The target is a nucleotidase from Peptostreptococcaceae, possibly a single domain of the full protein. Its binding site combines loops and helices, and offers aromatic rings, exposed backbone and charged side chains to a partner, here a 63-residue minibinder.

Target sequence: MKRLNICIDIDGTMTDPYYFMPYFNKYFNKDLSQDDCTTHRIDELYELHREEMDIFYEKEGEHMHRNATILPKVKEVFDELINYHNLYIVTARSERMAEITKEWLEKHDIPEVQLHSLGSYYKVDKAKELNCDVFIEDNPQNSLEIAESGIKVLLMDTNYNKTLSHKNIIRVQNWNDIKLHIDKLSKQ

Starting binder: MNLRWATEKDLREYVERNPRFREAVRRAIREHGELPREVAEEMVREIGGDPEELRRVARELFR

Modelled complex:
């Protein structure tokens, strides 16, 4: 069994990928559904200008992140994997959200792992710095960039990444599926 | 899932560090003498940014 370096995104990977929608719907008086979320670009989905996005995030961002819905089995899979692998959380969330992110992880009993709040959309440099063997992601642009760099990606199946395909990308449905694929990779 | 708009810093980082993004900018400049607005609009679609900021970044990096 090989010890793997596993990088794990938060939003859309550990969380329900659509948890933001009730907040945006309420704030902008919209009624979009999961089925409408065919792009990972929330400003495009809601037809927002930069200033509107910035004001929303300033007013609602902390509350939204504190209440992000965790996906089933995340804790259980983290508990199993941490005994055999090196786990790193790598998120585009800004550093100023790091304390809120730590509180959310503790709230959900996620074991203590390194948290890298990049404040940046480009994750390949951090993944290489960590000698990442596999990256768990939902974002189609991030996933494609990571996969093209030679790093295997476990891609969470969502409405906004349906068309993405690459030889280094394996599409997964849930955290049990993630565990299965990690176990396979560790036996190679 | 990106919950915020990409900043000019994010766009510069992409042009500087992302080989496919960087080459797309270089090809556009080679073909058109600049990064056209329509191309910039397509390029920022995936990361959420201001196409005019990307065009400015491109001019600065490829003088």
């Amino acid at each position: 069994m090989k010890r793997l370096n596993i990088c794990i995104d938060i939003d859309g990977t550990m969380t329900d990928p659509y948890y933001f929608m009730p907040y945006f719907n309420k704030y902008f008086n919209k009624d979009l559904s999961q089925d409408d979320c065919t792009t990972h670009r929330i400003d495009e989905l809601y037809e927002l200008h930069r200033e509107e996005m910035d004001i929303f995030y300033e007013k609602e961002g902390e509350h939204m992140h504190r209440n992000a819905t965790i996906l089933p089995k995340v804790k259980e899979v983290f508990d199993e994997l941490i005994n055999y692998h090196n786990l790193y959380i790598v998120t585009a969330r800004s550093e100023r959200m790091a304390e809120i992110t730590k509180e959310w992880l503790e709230k959900h009993d996620i074991p203590e792992v390194q948290l890298h709040s990049l404040g940046s959309y480009y994750k390949v440099d951090k993944a290489k710095e960590l000698n990442c063997d596999v990256f768990i992601e939902d974002n189609p642009q991030n996933s494609l960039e990571i996969a093209e760099s030679g790093i295997k990606v476990l891609l969470m199946d969502t409405n906004y990444n349906k068309t993405l395909s690459h030889k280094n990308i394996i599409r997964v449905q849930n955290w049990n599926d993630i565990k299965l694929h990690i176990d396979k990779l560790s036996k190679q | 899932m990106n919950l915020r708009w990409a900043t000019e810093k994010d766009l510069r980082e992409y042009v500087e560090r992302n080989p496919r993004f960087r080459e797309a900018v270089r090809r556009a400049i080679r073909e058109h003498g600049e990064l056209p607005r329509e191309v910039a609009e397509e390029m920022v679609r995936e990361i959420g940014g201001d196409p005019e900021e990307l065009r400015r970044v491109a001019r600065e990096l490829f003088r």

All the structures and effects described here are computed, with each design judged at its predicted interface, and none is measured.

In the starting model, the binder's opening loop lies along target Phe20, His40, Ile42 and Tyr121. Its first helix runs past target Ser120 and Tyr122, and its third approaches the backbone of target His40 and Arg41. Each mutant is made from, and compared with, the best design so far, called the incumbent.

When alanine 6 to arginine is introduced into the starting binder, predicted binding declines. The alanine rests against target Tyr121, whereas the mutant has no reliable placement on the target. A long, charged side chain may be hard to accommodate here, and the alanine stays.

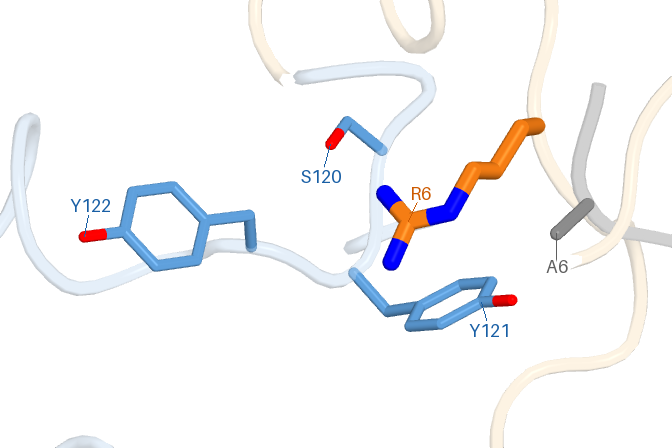
Alanine 6 to arginine near target Ser120, Tyr121 and Tyr122, with the old side chain gray, the new one orange and target residues blue. Here and below, any dashes link polar atoms that lie close in one sampled model; the text follows the consensus of the predictions, so the two can differ.

The model estimates that changing arginine 4 to aspartate diminishes binding. The arginine lies against target Tyr121 and hydrogen bonds to the backbone of target Gly119. Aspartate is too short to copy that reach and cannot donate a side-chain hydrogen bond, which may be why no dependable complex emerges. The change is discarded.

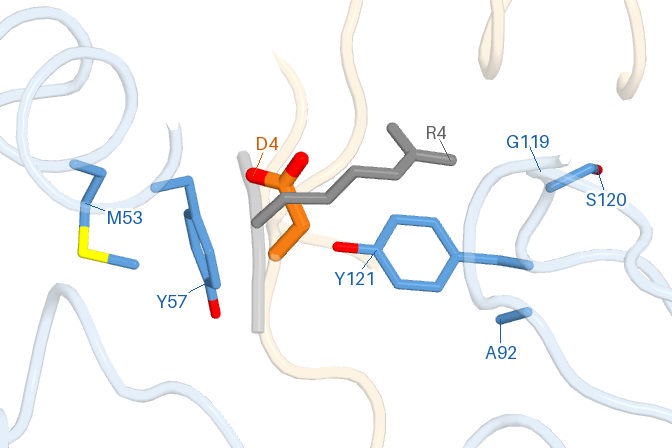
Arginine 4 to aspartate, with target Ala92, Gly119 and Tyr121.

In the glycine 49 to asparagine mutant, the binder's predicted hold is weaker. This loop glycine has no steady target contact and the mutant's position is uncertain, so contacts offer no explanation. The loop may need backbone angles that glycine adopts most easily. Glycine is retained.

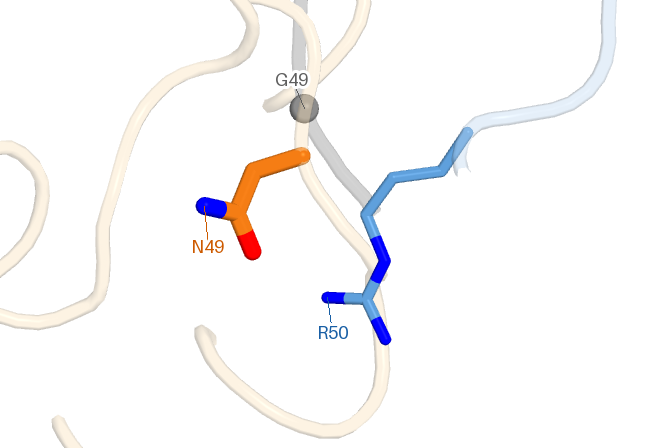
Glycine 49 to asparagine, near target Arg50.

Given alanine 6 to proline, arginine 17 to leucine, methionine 43 to isoleucine and glutamate 46 to glutamine, the binder is expected to bind better. Binder Leu17 still packs against target Tyr122 but gives up the arginine's salt bridge to target Asp125. Binder Gln46 keeps a backbone hydrogen bond to target His40, while binder Pro6 only grazes the target and Ile43 makes no steady contact.

The opening loop also shifts. Binder Asn2 gains backbone-to-backbone hydrogen bonds with target His40 and Ile42 and a hydrogen bond to target Asn139, as binder Met1 and Leu3 lose some packing. Proline may help by stiffening this loop, but no single change can be credited. All four pass into the new incumbent.

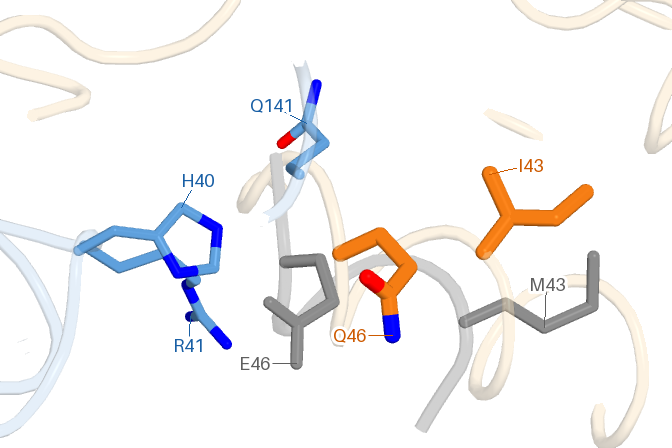
Glutamate 46 to glutamine and methionine 43 to isoleucine, with target His40, Arg41 and Gln141.

Carrying arginine 4 to histidine, aspartate 10 to asparagine, proline 19 to aspartate and arginine 20 to histidine, the binder is predicted to bind far worse than the incumbent. The model cannot place it with confidence. The changes put at risk the hydrogen bonds from binder Arg4 and Asp10 to target backbone, the packing of binder Pro19 on target Tyr122, and the salt bridge from binder Arg20 to target Glu148. Their effects cannot be separated, and the set is dropped.

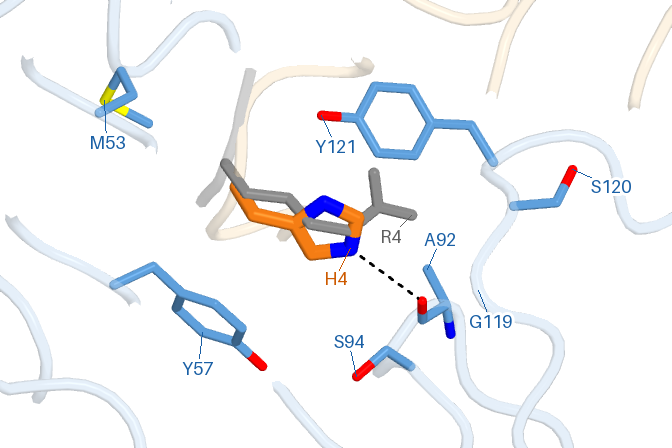
Arginine 4 to histidine, with target Tyr57, Ala92, Gly119 and Tyr121.

With glutamate 53 changed to aspartate, predicted affinity decreases. The aspartate actually forms a salt bridge with target Arg50, which the glutamate only brushes. However, binder Asn2 loses its bonds to target His40, Ile42 and Asn139, and the opening loop returns toward its starting contacts. The salt bridge seems not to repay that loss, so glutamate remains.

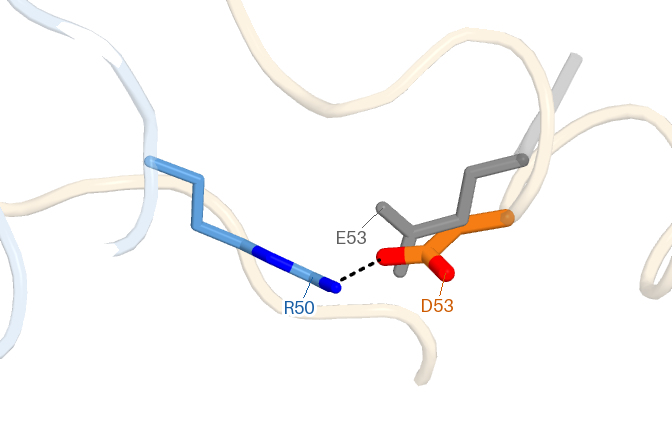
Glutamate 53 to aspartate, beside target Arg50.

When methionine 1 to valine, lysine 9 to leucine, aspartate 10 to glycine and glutamine 46 to tyrosine are introduced, computed binding declines sharply. In the incumbent, binder Met1 packs among target Phe20, His40 and Tyr160, and binder Lys9 pairs with target Glu95. Valine has less reach, leucine has no charge, and glycine may loosen the first helix. No trustworthy structure is available to distinguish these possibilities, and none of the changes is kept.

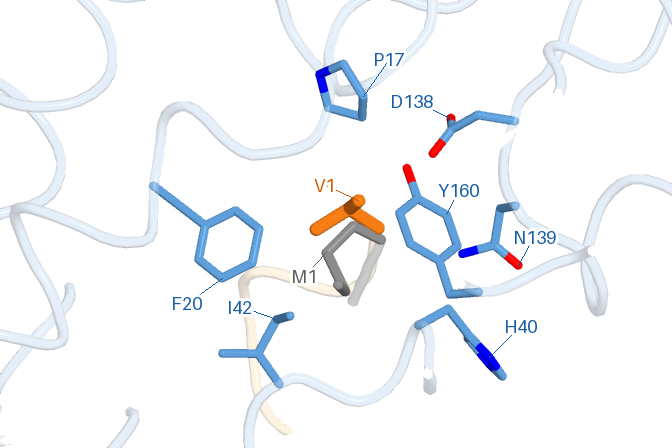
Methionine 1 to valine, with target Phe20, His40 and Tyr160.

The model estimates that proline 6 to serine, glutamate 13 to leucine, tyrosine 14 to leucine and arginine 45 to lysine together greatly diminish binding. Binder Glu13 hydrogen bonds to target Ser120, and binder Tyr14 to target Gln141 and Glu145. Leucine side chains can do neither, a plausible cause, since the other two positions make only glancing contact. The mutant's binding mode is unresolved, however, and the incumbent stands.

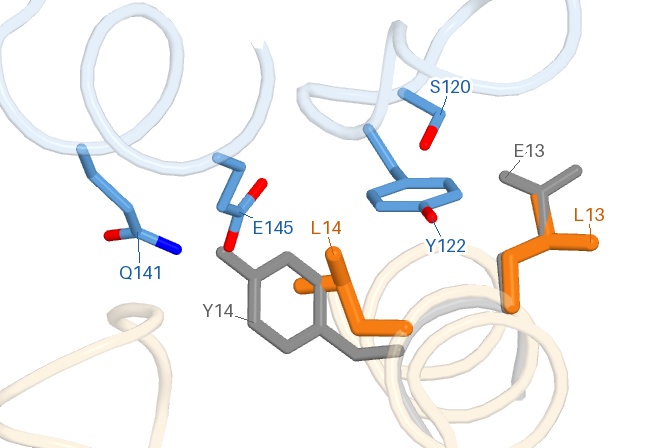
Tyrosine 14 to leucine and glutamate 13 to leucine, with target Ser120, Tyr122, Gln141 and Glu145.

In the mutant combining lysine 9 to glycine, aspartate 10 to histidine, arginine 45 to glutamate and glutamate 53 to asparagine, the predicted hold is much weaker. Again no reliable complex is found. Glycine cannot pair with target Glu95, and histidine may not reproduce the aspartate's bond to the backbone of target Tyr121. The individual costs are unknown, and the mutant is set aside.

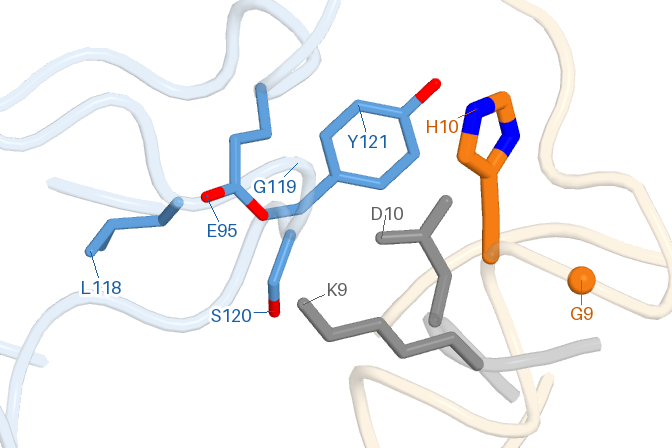
Aspartate 10 to histidine and lysine 9 to glycine, with target Glu95, Leu118 and Tyr121.

If phenylalanine 21 is changed to tyrosine, the binder is expected to bind better. Neither ring makes steady contact with the target, so the interface does not explain the gain. The added hydroxyl may act within the binder itself. This mutant becomes the incumbent.

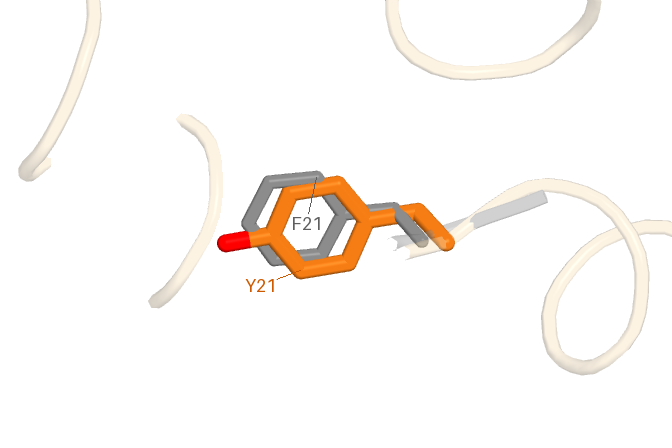
Phenylalanine 21 to tyrosine, with no target residue close enough to be drawn.

Carrying leucine 11 to tyrosine, the binder is predicted to bind far better than the incumbent. The leucine has no steady target contact, and the tyrosine only skims target Arg50. More happens elsewhere: the backbone of binder Pro6 bonds to target Arg50, binder Tyr14 bonds to the backbone of target Tyr121, and binder Gln46 packs against target Gln141. The larger ring therefore seems to work indirectly, perhaps by seating the first helix and the loop before it. The tyrosine is carried forward.

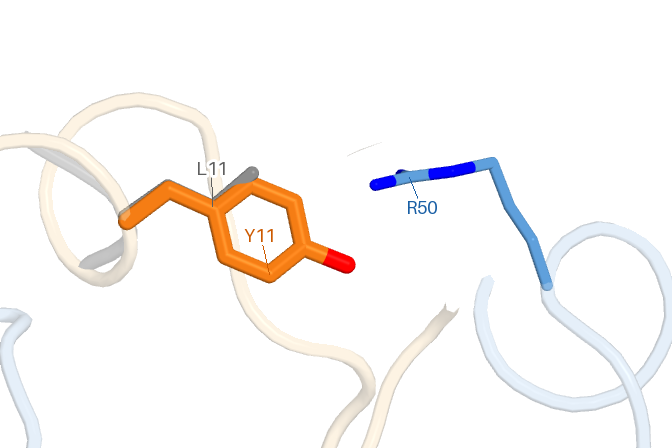
Leucine 11 to tyrosine, near target Arg50.

With leucine 17 changed to lysine, predicted affinity falls steeply. Lysine keeps the contacts with target Tyr122 and restores the salt bridge to target Asp125 that the original arginine made. Yet binder Arg4 loses its bond to target Ala92, binder Lys9 its pairing with target Glu95, and binder Tyr14 its bond to target Tyr121. Engaging Asp125 may draw the helix away from a better position. Leucine stays.

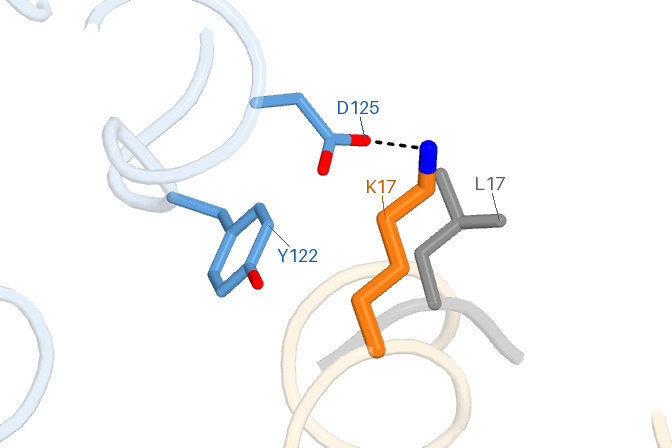
Leucine 17 to lysine, with target Tyr122 and Asp125.

When leucine 3 to phenylalanine, proline 6 to alanine, glutamine 46 to lysine and glycine 49 to asparagine are introduced, modelled binding declines markedly. Binder Leu3 fits against target Asp11 and Phe20, where a ring might be crowded, and the other three positions all make backbone hydrogen bonds to the target. The mutant cannot be placed reliably. Asparagine 49 is unfavorable alone in the starting binder and may contribute here. The set is rejected.

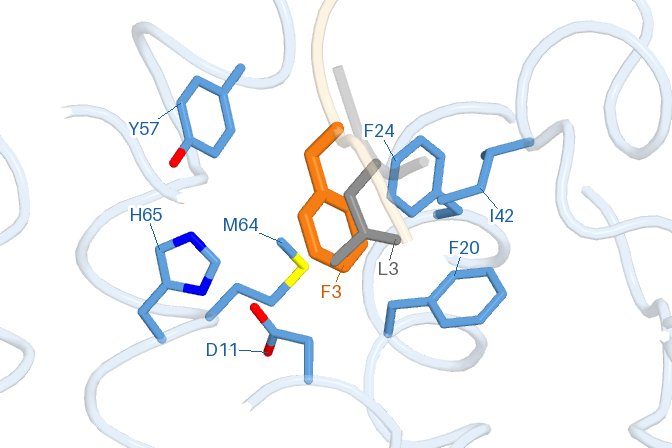
Leucine 3 to phenylalanine, with target Asp11, Phe20, Ile42 and Met64.

The model estimates that changing glutamate 53 to phenylalanine diminishes binding. In the current incumbent the glutamate forms a salt bridge with target Arg50, whereas the ring finds no steady partner. Backbone bonds from binder Pro6 to target Arg50 and from binder Gly49 to target Asp43 also disappear. Taken with the aspartate result, this suggests that both charge and length matter, and glutamate is kept.

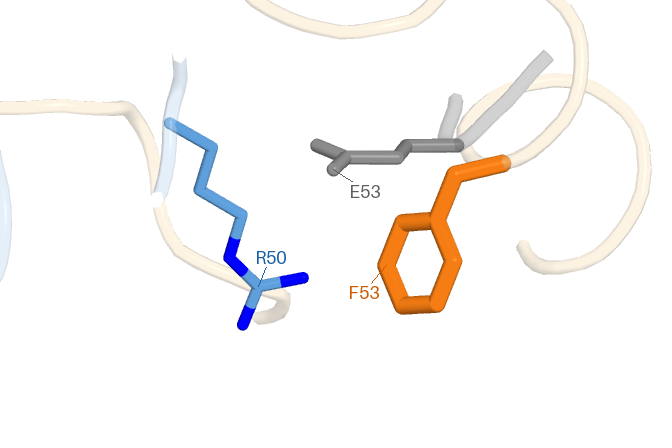
Glutamate 53 to phenylalanine, beside target Arg50.

In the arginine 4 to phenylalanine mutant, the predicted hold is far weaker. The ring packs against target Ala92 and Tyr121, and the backbone bond to Tyr121 survives. Lost are the arginine's hydrogen bond to the Ala92 backbone, its packing on target Tyr57, and several contacts of the binder's first helix. As with aspartate, the missing feature appears to be a long hydrogen bond donor. Arginine remains.

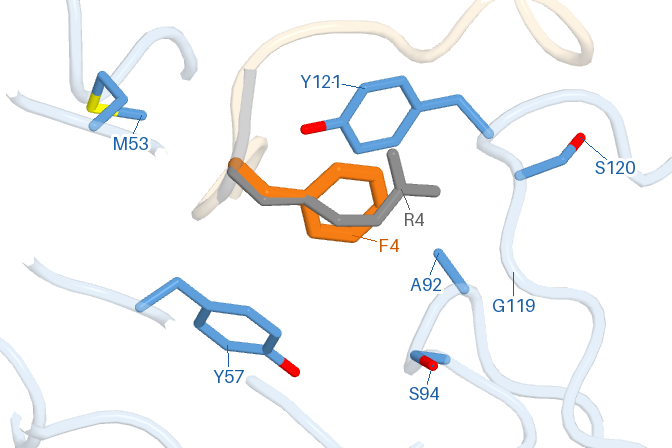
Arginine 4 to phenylalanine, with target Tyr57, Ala92 and Tyr121.

If tyrosine 11 is changed to valine, the binder is expected to bind worse. Valine has no steady target contact, and two bonds that arrived with the tyrosine vanish: binder Pro6 to target Arg50, and binder Tyr14 to target Tyr121. This reversal supports an indirect role for the ring, which is retained.

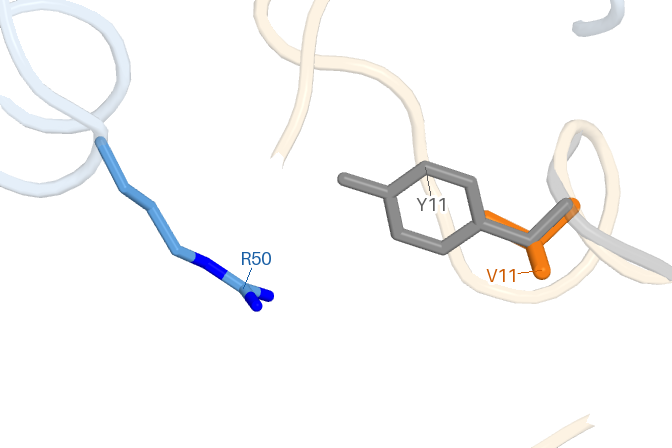
Tyrosine 11 to valine, near target Arg50.

Carrying asparagine 2 to leucine, leucine 3 to arginine, asparagine 18 to aspartate and glutamine 46 to proline, the binder is predicted to bind far worse than the incumbent. No credible arrangement emerges, though several causes are plausible. Leucine cannot copy the polar contacts of binder Asn2 with target Asn139 and Gln141, arginine brings charge toward target Phe20, aspartate could repel target Glu145, and proline may distort the third helix. The incumbent is unchanged.

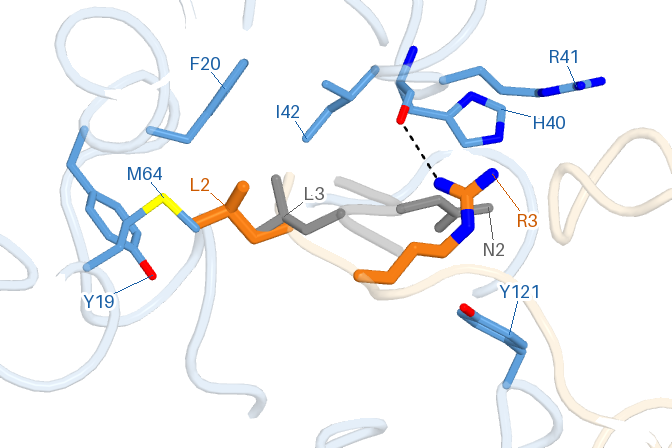
Leucine 3 to arginine and asparagine 2 to leucine, with target Phe20, His40, Ile42 and Tyr121.

With arginine 4 to phenylalanine, aspartate 10 to histidine, isoleucine 47 to leucine and glutamate 53 to tyrosine, predicted affinity drops greatly. The first three positions all touch target Tyr121 in the incumbent, and the fourth pairs with target Arg50. The mutant's placement is uncertain, but phenylalanine 4 is very costly alone and could account for the result. These changes are discarded.

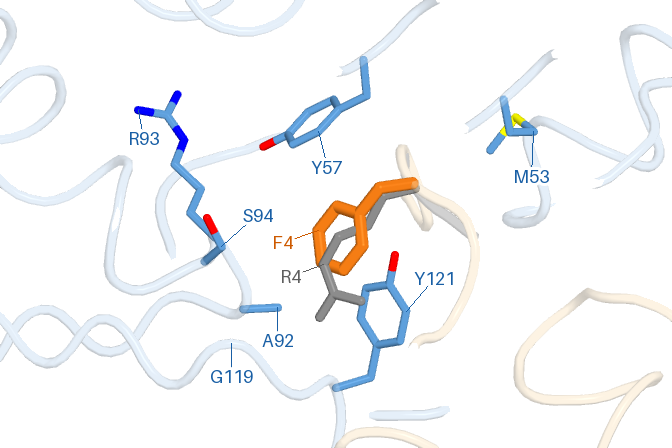
Arginine 4 to phenylalanine, with target Tyr57, Ala92, Gly119 and Tyr121.

The best design overall is thus the incumbent established by leucine 11 to tyrosine. It differs from the start at binder Pro6, Tyr11, Leu17, Tyr21, Ile43 and Gln46, has a confidently modelled interface, and is predicted to bind far better.

Final binder: MNLRWPTEKDYREYVELNPRYREAVRRAIREHGELPREVAEEIVRQIGGDPEELRRVARELFR

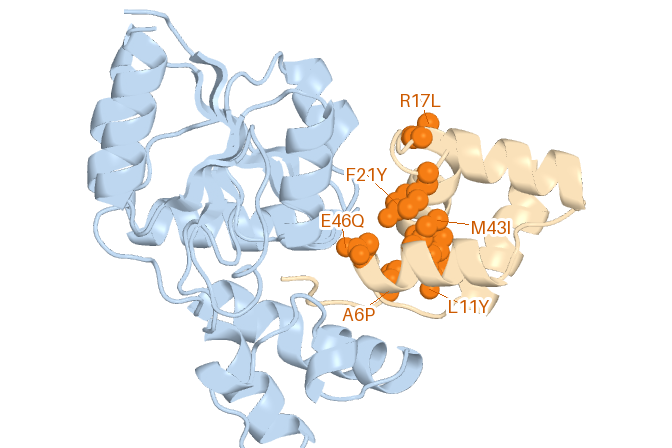
The final complex, with the target pale blue, the binder pale orange and the side chains that differ from the start as orange spheres.

Against this target, the predictions favor an extended opening loop and a helix that together surround target Tyr121 and Tyr122. The clearest preferences are a long hydrogen bond donor, arginine, at binder position 4; tyrosine over aliphatic residues at 11; leucine over lysine at 17; and glutamate at 53, facing target Arg50. Tyrosine at 21 and glycine at 49 are also favored, for less evident reasons.

Other roles rest on modelled contacts and combined changes, and are less certain. Binder Met1 and Leu3 supply nonpolar packing against target Phe20, while binder Asn2 pairs its backbone with target His40 and Ile42. Binder Lys9 and Arg20 offer positive charge to target Glu95 and Glu148, and binder Asp10, Glu13, Tyr14 and Asn18 provide hydrogen bonds around target Ser120, Tyr121 and Glu145.

The predictions discourage an acid or a ring at binder position 4, arginine at 6, and replacing several interface residues at once. They also caution against gaining one salt bridge, whether to target Asp125 or Arg50, at the expense of hydrogen bonds to the target's backbone.